The target is ribosome-recycling factor from Wolinella succinogenes, which helps disassemble ribosomes after translation. The site spans several strands with neighboring loops and helices.

Target sequence: MELNEVYQYTKEHMEKTIDAMKRDFATLRTGKVSTAIVEPIRVDYYGTPTPLSQVGSVIASDATTLVISPWEKNLLKGIEKAIQEANIGVNPNNDGDVIKLFFPPMTSEQRKEIAKDAKALGEKAKVAVRNIRKESNDKIKKLEKDKLITEDQSKKAHDEVQKYTDDYVKKIDDMVKSKEEEILKV

Starting design, a 66-residue minibinder with two helices: SEEEEFRALLRQFEEVQAQIHEVVRQLREPGLSEERRRELEERLQALKAEHMDLQRRANAVMERRE

Structure prediction before any mutation:
């Protein structure tokens, strides 16, 4: 194994650590509504229980609001009733054209808990980066022991691996900070 | 911007919705010929397909913004 292969190993695995942290961030609870909330609801369509998706469209108009737009306005009352009976935690707002569902936003305390989870994921990623540094340093030590590189080359190589480590730790800290700010923003 | 894209999709969605409502209104008029009914039903199916496409695109933009 050459020094160049050690550097490639280091960068590749630290980048994979970043990718894994991004996937972990995607598992964090959001306060965003999902159209899935209304998917099980069936509406009386001229005597036939019919899925809501077959009588109109549902759009998430913002992070806390669903808008149900029936193709036939005369279904508004039936849709309103079906939503009330589904007991999804909010009362439907019927304005004569659409049904709006207003969901409460996450509380400040809920947001703080999710932000703590994001920070913990960042710490996990930093531990992984430091473990990769250790593995890479062990590879450099073996190359020196085997006389494949000089003592001066080994020292420079350890410094280079440390620089990668510092760069990726800073990248993780910046990504966590950005994610925390996003979560705590009202 | 994604906000401009979302608002443009919403405007198109609302326009298609208005057209759907007008076609449904016409389908309920008394004295509708069989030929006219078939024309309106075909138009309605095309509009519903467009409405669902706009729904999918608008929801996808909203998911990306967050």
């Amino acid at each position: 194994m050459e020094l160049n292969e050690v550097y490639q190993y280091t960068k590749e695995h630290m980048e994979k650590t970043i990718d894994a942290m991004k996937r972990d961030f995607a598992t964090l609870r959001t306060g965003k509504v999902s159209t899935a909330i209304v998917e099980p609801i069936r509406v009386d369509y001229y005597g036939t229980p019919t899925p809501l998706s077959q009588v109109g469209s549902v759009i998430a108009s913002d992070a806390t609001t669903l808008v149900i737009s029936p193709w036939e306005k005369n279904l508004l009352k039936g849709i309103e009733k079906a939503i009330q009976e589904a007991n999804i935690g909010v009362n439907p707002n019927n304005d004569g054209d659409v049904i709006k569902l207003f969901f409460p936003p996450m509380t400040s305390e809920q947001r703080k808990e999710i932000a703590k989870d994001a920070k913990a994921l960042g710490e996990k990623a930093k531990v992984a980066v430091r473990n990769i540094r250790k593995e890479s340093n062990d590879k450099i030590k073996k190359l020196e022991k085997d006389k494949l590189i000089t003592e001066d080359q080994s020292k420079k190589a350890h410094d280079e691996v440390q620089k990668y480590t510092d760069d990726y730790v800073k990248k993780i800290d910046d990504m966590v900070k950005s994610k925390e700010e996003e979560i705590l923003k009202v | 911007s994604e906000e401009e894209e979302f608002r443009a999709l919403l405007r198109q969605f609302e326009e298609v919705q208005a057209q759907i409502h007008e076609v449904v209104r016409q389908l309920r008029e008394p004295g509708l010929s069989e030929e006219r009914r078939r024309e309106l039903e075909e138009r309605l199916q095309a509009l519903k397909a467009e409405h669902m496409d706009l729904q999918r695109r608008a929801n996808a933009v909203m998911e990306r913004r967050e």

All structures and binding effects here are computed, not measured. Each variant modifies the running best, initially the starting design, and is compared with it. Replacements carry forward only where stated.

## Variant 1

Q: Binder Met62, in helix 2, rests against target Asp62. What does p.Met62Leu do?

A: It is predicted to be very harmful. The binder cannot be placed reliably, so no contacts explain why.

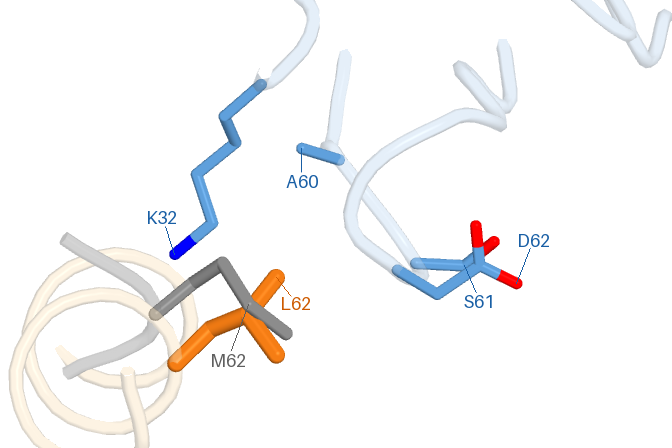
p.Met62Leu near target Ser61 and Asp62, with the old side chain gray, the new orange and target residues blue. Here and below, any dashes link polar atoms that lie close in one sampled model; the discussion ignores those that don't recur across predictions.

## Variant 2

Q: Binder His51 (helix 2) hydrogen-bonds to target Ser57 and Trp71; the terminal Glu66 grazes target Lys32 and Glu182. How does p.His51Gln + p.Glu66Pro fare?

A: It scores about level. Gln51 preserves both hydrogen bonds, probably standing in for histidine, while Pro66 meets target Glu182.

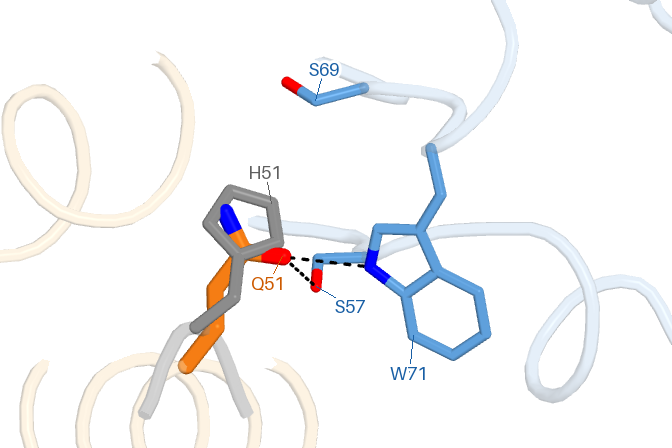
p.His51Gln beside target Ser57 and Trp71.

## Variant 3

Q: Binder Val24 (helix 1) touches target Glu72. What follows from p.Val24Ile?

A: It is computed to be unfavorable. Ile24 contacts target Trp71 instead, and binder Arg28 loses its hydrogen bond to target Tyr46, suggesting that isoleucine's shape unsettles its neighbors.

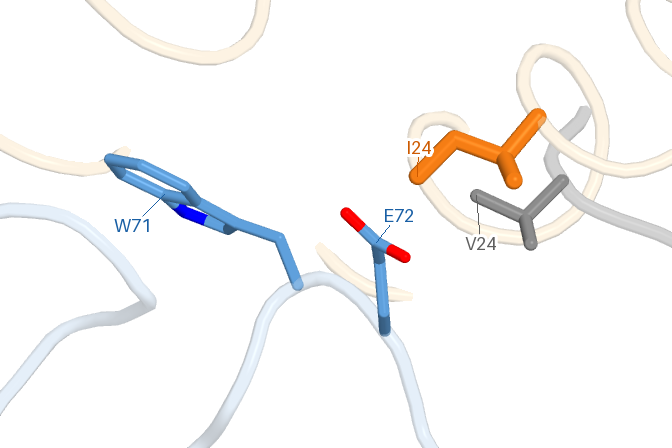
p.Val24Ile beside target Trp71 and Glu72.

## Variant 4

Q: Binder Met52 (helix 2) lies against target Trp71. What about p.Met52Tyr?

A: It is predicted to diminish binding. Tyr52 keeps that contact and hydrogen-bonds to target Ser53's backbone, but binder Val24 leaves target Glu72. The rigid ring may fit less easily than flexible methionine.

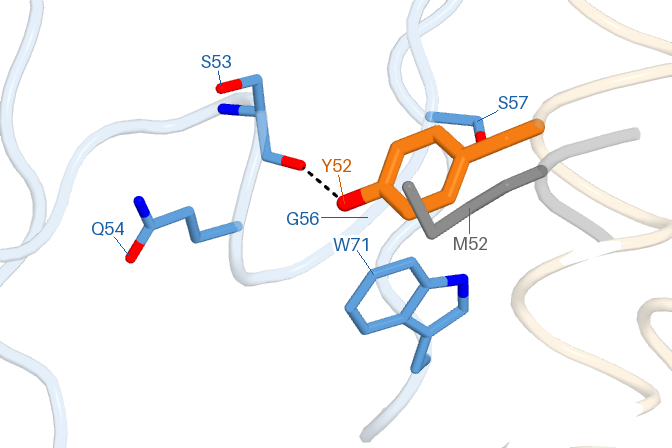
p.Met52Tyr near target Ser53 and Trp71.

## Variant 5

Q: Binder Gln55 (helix 2) covers target Ser57 through Ile59, hydrogen-bonding to Val58's backbone. How does p.Gln55Leu compare?

A: It scores far below the running best. No dependable binding arrangement emerges, perhaps because leucine cannot hydrogen-bond to the strand.

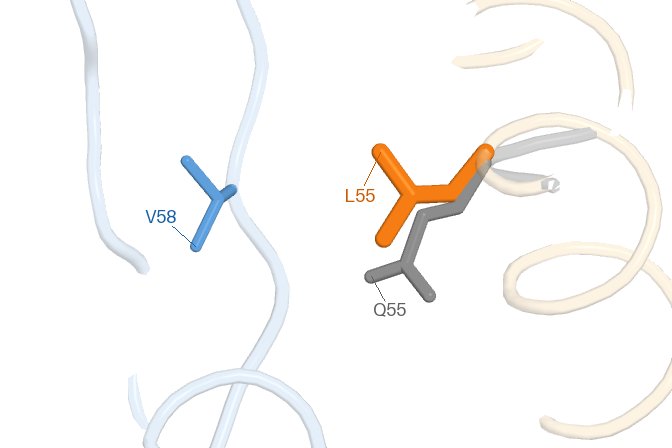
p.Gln55Leu near target Val58, with the old binder overlaid on the new pose.

## Variant 6

Q: Binder Phe13 (helix 1) contacts target Ser57, Ile59 and Ser69; binder Met62 meets target Asp62. What does p.Phe13His + p.Met62Pro do?

A: The pair is predicted to be helpful and carries forward. His13 hydrogen-bonds to target Ser57 while still touching Ile59; Pro62 only brushes target Lys32. A polar ring may suit this partly polar patch, though neither replacement is tested alone.

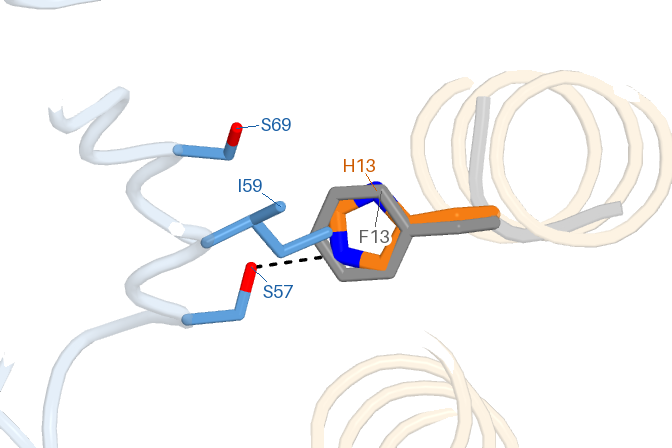
p.Phe13His among target Ser57, Ile59 and Ser69.

## Variant 7

Q: Binder Gln17 (helix 1) and His51 hydrogen-bond to target Ser69 and Trp71, respectively; binder Glu63 (helix 2) touches target Lys32. What about p.Gln17Met + p.His51Thr + p.Glu63Gln?

A: It scores slightly above the running best, and all three stay. Met17 lies against target Ser69 and Trp71, Thr51 grazes that tryptophan, and Gln63 adds contact with target Ala63. Methionine's nonpolar contact with the ring may contribute.

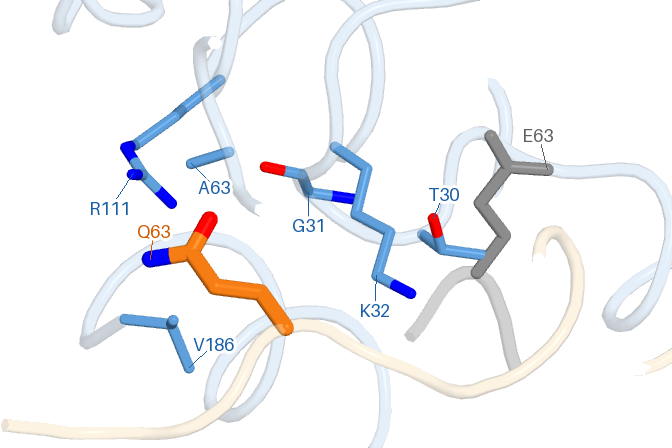
p.Glu63Gln near target Lys32 and Ala63, with the old binder overlaid on the new pose.

## Variant 8

Q: Binder Arg28 (helix 1) forms a salt bridge with target Glu72 and hydrogen-bonds to target Tyr46 and Asn74; binder Gln55 bonds to target Val58's backbone. How does p.Arg28Asn + p.Gln55Tyr fare?

A: It is computed to be strongly unfavorable. The binder shifts, Asn28 finds no lasting partner, and Tyr55 hydrogen-bonds to target Thr35. Losing either polar anchor could be responsible.

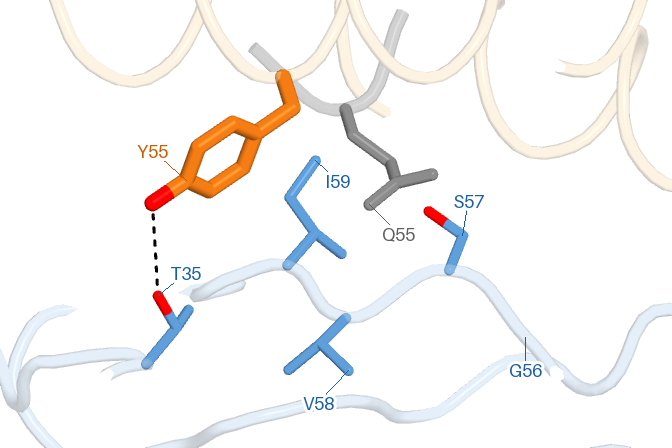
p.Gln55Tyr near target Thr35, Val58 and Ile59.

## Variant 9

Q: Binder Asn59 (helix 2) hydrogen-bonds to the target backbone at Val58 and Ala60. Binder Gln63 touches target Lys32 and Ala63, and Arg65, in the binder's tail, meets target Val186. What does p.Asn59Tyr + p.Gln63Tyr + p.Arg65Lys do?

A: It is predicted to be harmless, without gain. Tyr59 reaches target Lys32 and Ser34, while Tyr63 and Lys65 touch target Val186. New contacts may offset the lost strand bonds.

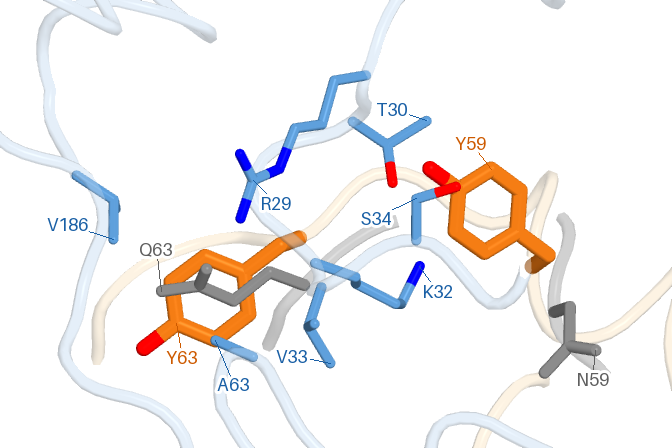
p.Asn59Tyr + p.Gln63Tyr near target Lys32, Ser34 and Ala63.

## Variant 10

Q: In helix 1, binder Phe6 touches target Ser61, His13 bonds to target Ser57, and Ile20 meets target Trp71. What follows from p.Phe6Ser + p.His13Phe + p.Ile20Leu?

A: It is predicted to diminish binding. Ser6 makes little contact, Phe13 lacks the hydrogen bond, and Leu20 retains target Trp71. Either of the first two changes could explain the decline.

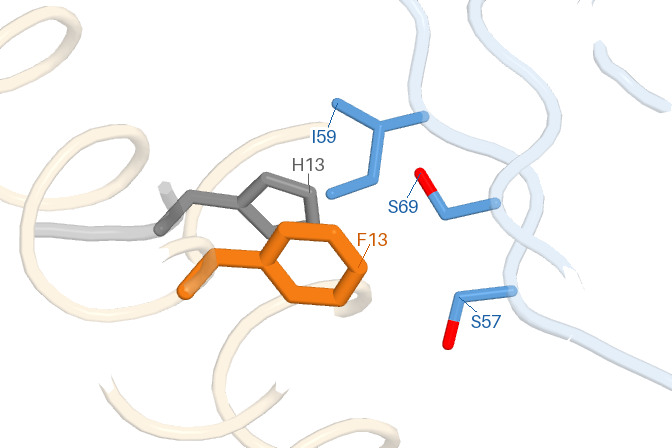
p.His13Phe among target Ser57, Ile59 and Ser69.

## Variant 11

Q: Binder His13 sits against target Ser57 and Ile59. How does p.His13Asp compare?

A: It scores below the running best. Asp13 still hydrogen-bonds to the serine and touches the isoleucine, suggesting that histidine's ring or lack of negative charge also matters.

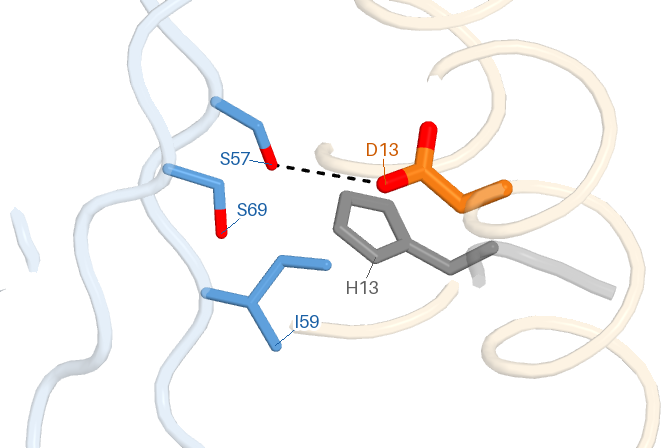
p.His13Asp beside target Ser57 and Ile59.

## Variant 12

Q: Binder Pro62 has no persistent target partner. What does p.Pro62Trp do?

A: It is predicted to be very harmful. Trp62 reaches target Lys32, Asp62 and Ala63, but the binder moves, and its His21 and Val24 lose contacts with target Trp71 and Glu72. The large ring may force a poorer fit.

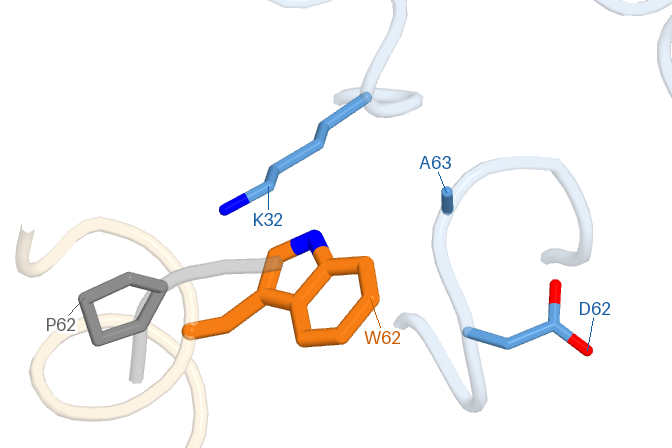
p.Pro62Trp near target Lys32, Asp62 and Ala63, with the old binder overlaid on the new pose.

## Variant 13

Q: Binder Gln63 rests on target Lys32 and Ala63. What about p.Gln63Leu?

A: It is computed to be neutral. Leu63 touches target Lys32, Ala60 and Asp62, so an amide seems unnecessary here.

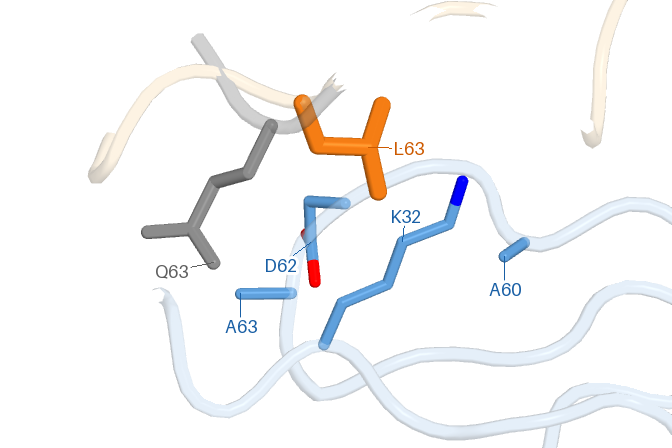
p.Gln63Leu near target Lys32, Ala60 and Asp62, with the old binder overlaid on the new pose.

## Variant 14

Q: Binder His13 bonds to target Ser57, Arg28 pairs with target Glu72, and Val61 (helix 2) bonds through its backbone to target Lys32. How does p.His13Asp + p.Arg28Asp + p.Val61Leu fare?

A: It scores far below the running best. Asp13 and Leu61 keep those bonds, but Asp28 disengages. The drop exceeds that of p.His13Asp alone, plausibly because charge reversal removes the salt bridge.

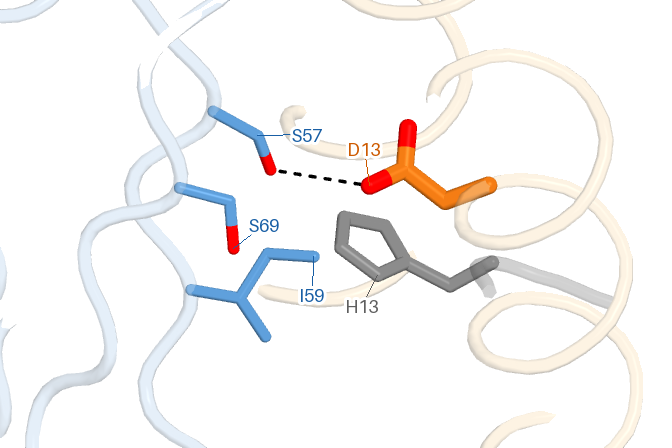
p.His13Asp near target Ser57, Ile59 and Ser69.

## Variant 15

Q: Binder Val24 touches target Glu72, Arg65 meets target Val186, and Glu66 lacks a regular partner. What follows from p.Val24Leu + p.Arg65Met + p.Glu66Asn?

A: It scores roughly level. Leu24 and Asn66 make only glancing contacts, while Met65 settles against target Thr30, Gly31, Arg111 and Ile183, possibly balancing contacts lost by binder His21.

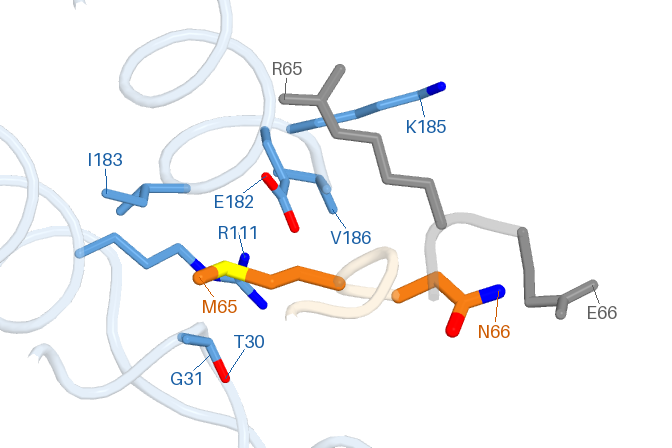
p.Arg65Met + p.Glu66Asn near target Thr30, Arg111 and Ile183, with the old binder overlaid on the new pose.

## Variant 16

Q: Binder Pro62 makes no sustained target contact. What does p.Pro62Leu do?

A: It is predicted to boost binding slightly and is kept. The binder shifts, with Leu62 touching target Asp62 and Ala63 and bonding through its backbone to target Lys32. Given variant 1, leucine's value apparently depends on the surrounding sequence.

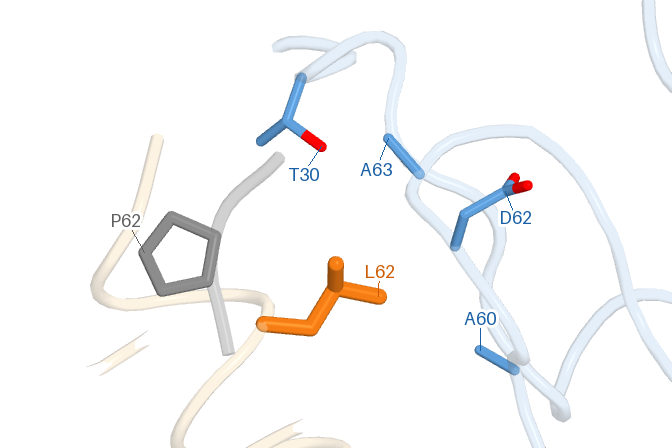
p.Pro62Leu beside target Asp62 and Ala63.

## Variant 17

Q: Binder Glu66 now lies near target Glu182. How does p.Glu66Pro compare?

A: It is computed to be slightly favorable and carries forward. Pro66 merely grazes target Lys32, so the gain probably reflects relief of repulsion between negative charges.

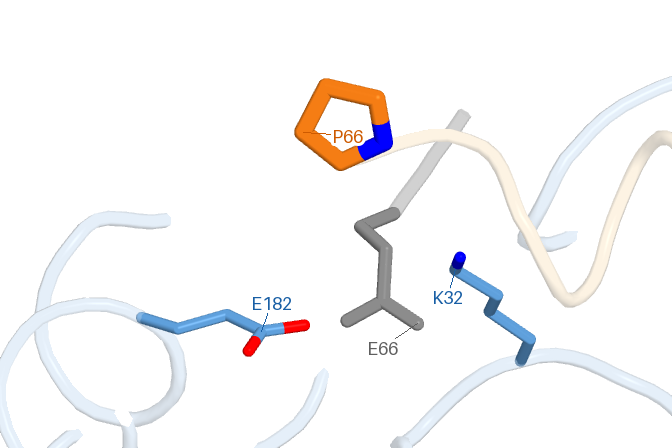
p.Glu66Pro near target Lys32 and Glu182.

## Variant 18

Q: Binder Leu10 (helix 1) touches target Ile59 and Ser61, His13 bonds to target Ser57, and Thr51 meets target Trp71. What about p.Leu10Ile + p.His13Glu + p.Thr51Ala?

A: It is predicted to diminish binding sharply. Ile10 loses target Ser61, while Glu13 and Ala51 keep their partners. The contacts explain little, though an acid at position 13 may again contribute.

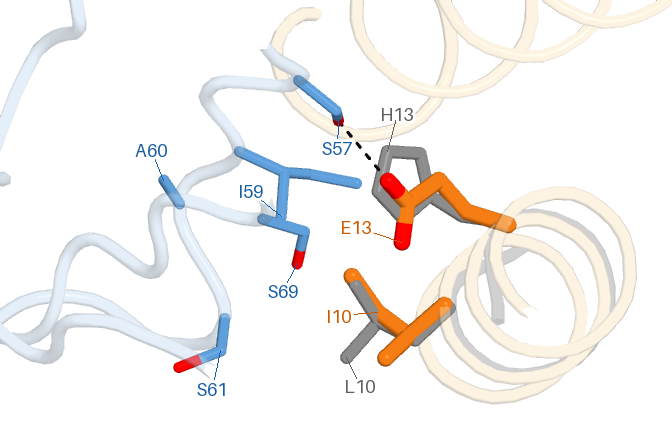
p.Leu10Ile + p.His13Glu near target Ser57, Ile59 and Ser61.

## Variant 19

Q: Binder Leu10 lies across target Ile59 and Ser61. What does p.Leu10Tyr do?

A: It is predicted to be harmless but no improvement. Tyr10 keeps both contacts, suggesting room for a ring.

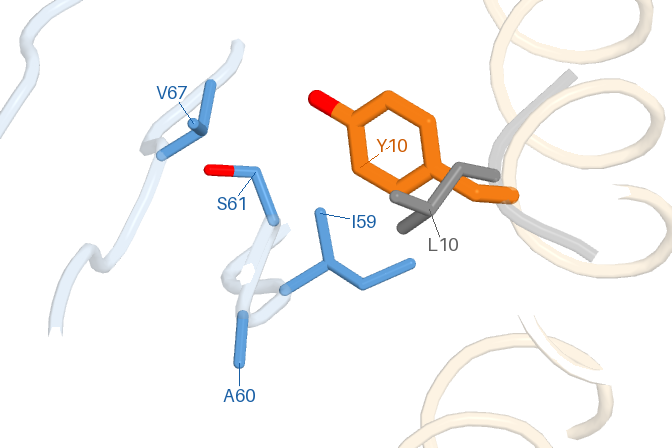
p.Leu10Tyr beside target Ile59 and Ser61.

## What the predictions favor

The overall best is variant 17, which scores far above the start and carries p.Phe13His + p.Gln17Met + p.His51Thr + p.Met62Leu + p.Glu63Gln + p.Glu66Pro.

Final sequence: SEEEEFRALLRQHEEVMAQIHEVVRQLREPGLSEERRRELEERLQALKAETMDLQRRANAVLQRRP

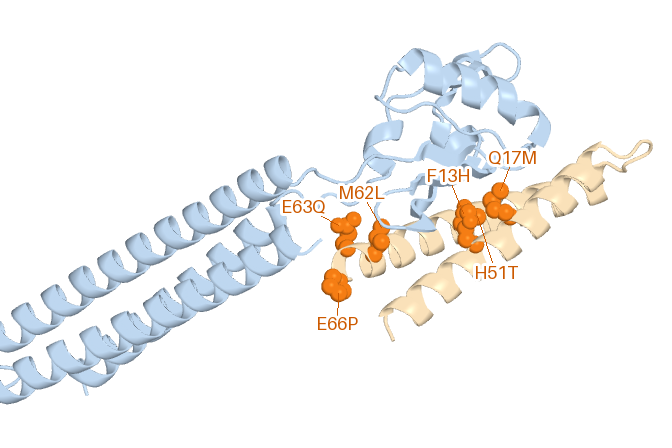
The final complex, with the target pale blue, the binder pale orange and side chains differing from the start as orange spheres.

Along the target's strands, the predictions favor a mix of packing and polarity: binder Phe6, leucine or tyrosine at 10, histidine at 13 bonding to target Ser57, and glutamine at 55 against target Val58. Binder Met17, Ile20, Lys48 and Thr51 supply packing around target Trp71. Nearby, binder His21 hydrogen-bonds to target Pro70's backbone, and positively charged Arg28 pairs with target Glu72, although Arg28 is never replaced alone. Binder position 63 is tolerant, while leucine suits 62 only in the later sequence.

In the binder, the predictions argue against acids at 13, isoleucine at 24, tyrosine at 52, leucine at 55 and tryptophan at 62, and probably against losing Arg28 or placing negative charge near target Glu182. Extra local contacts are no advantage if they disturb the fit elsewhere.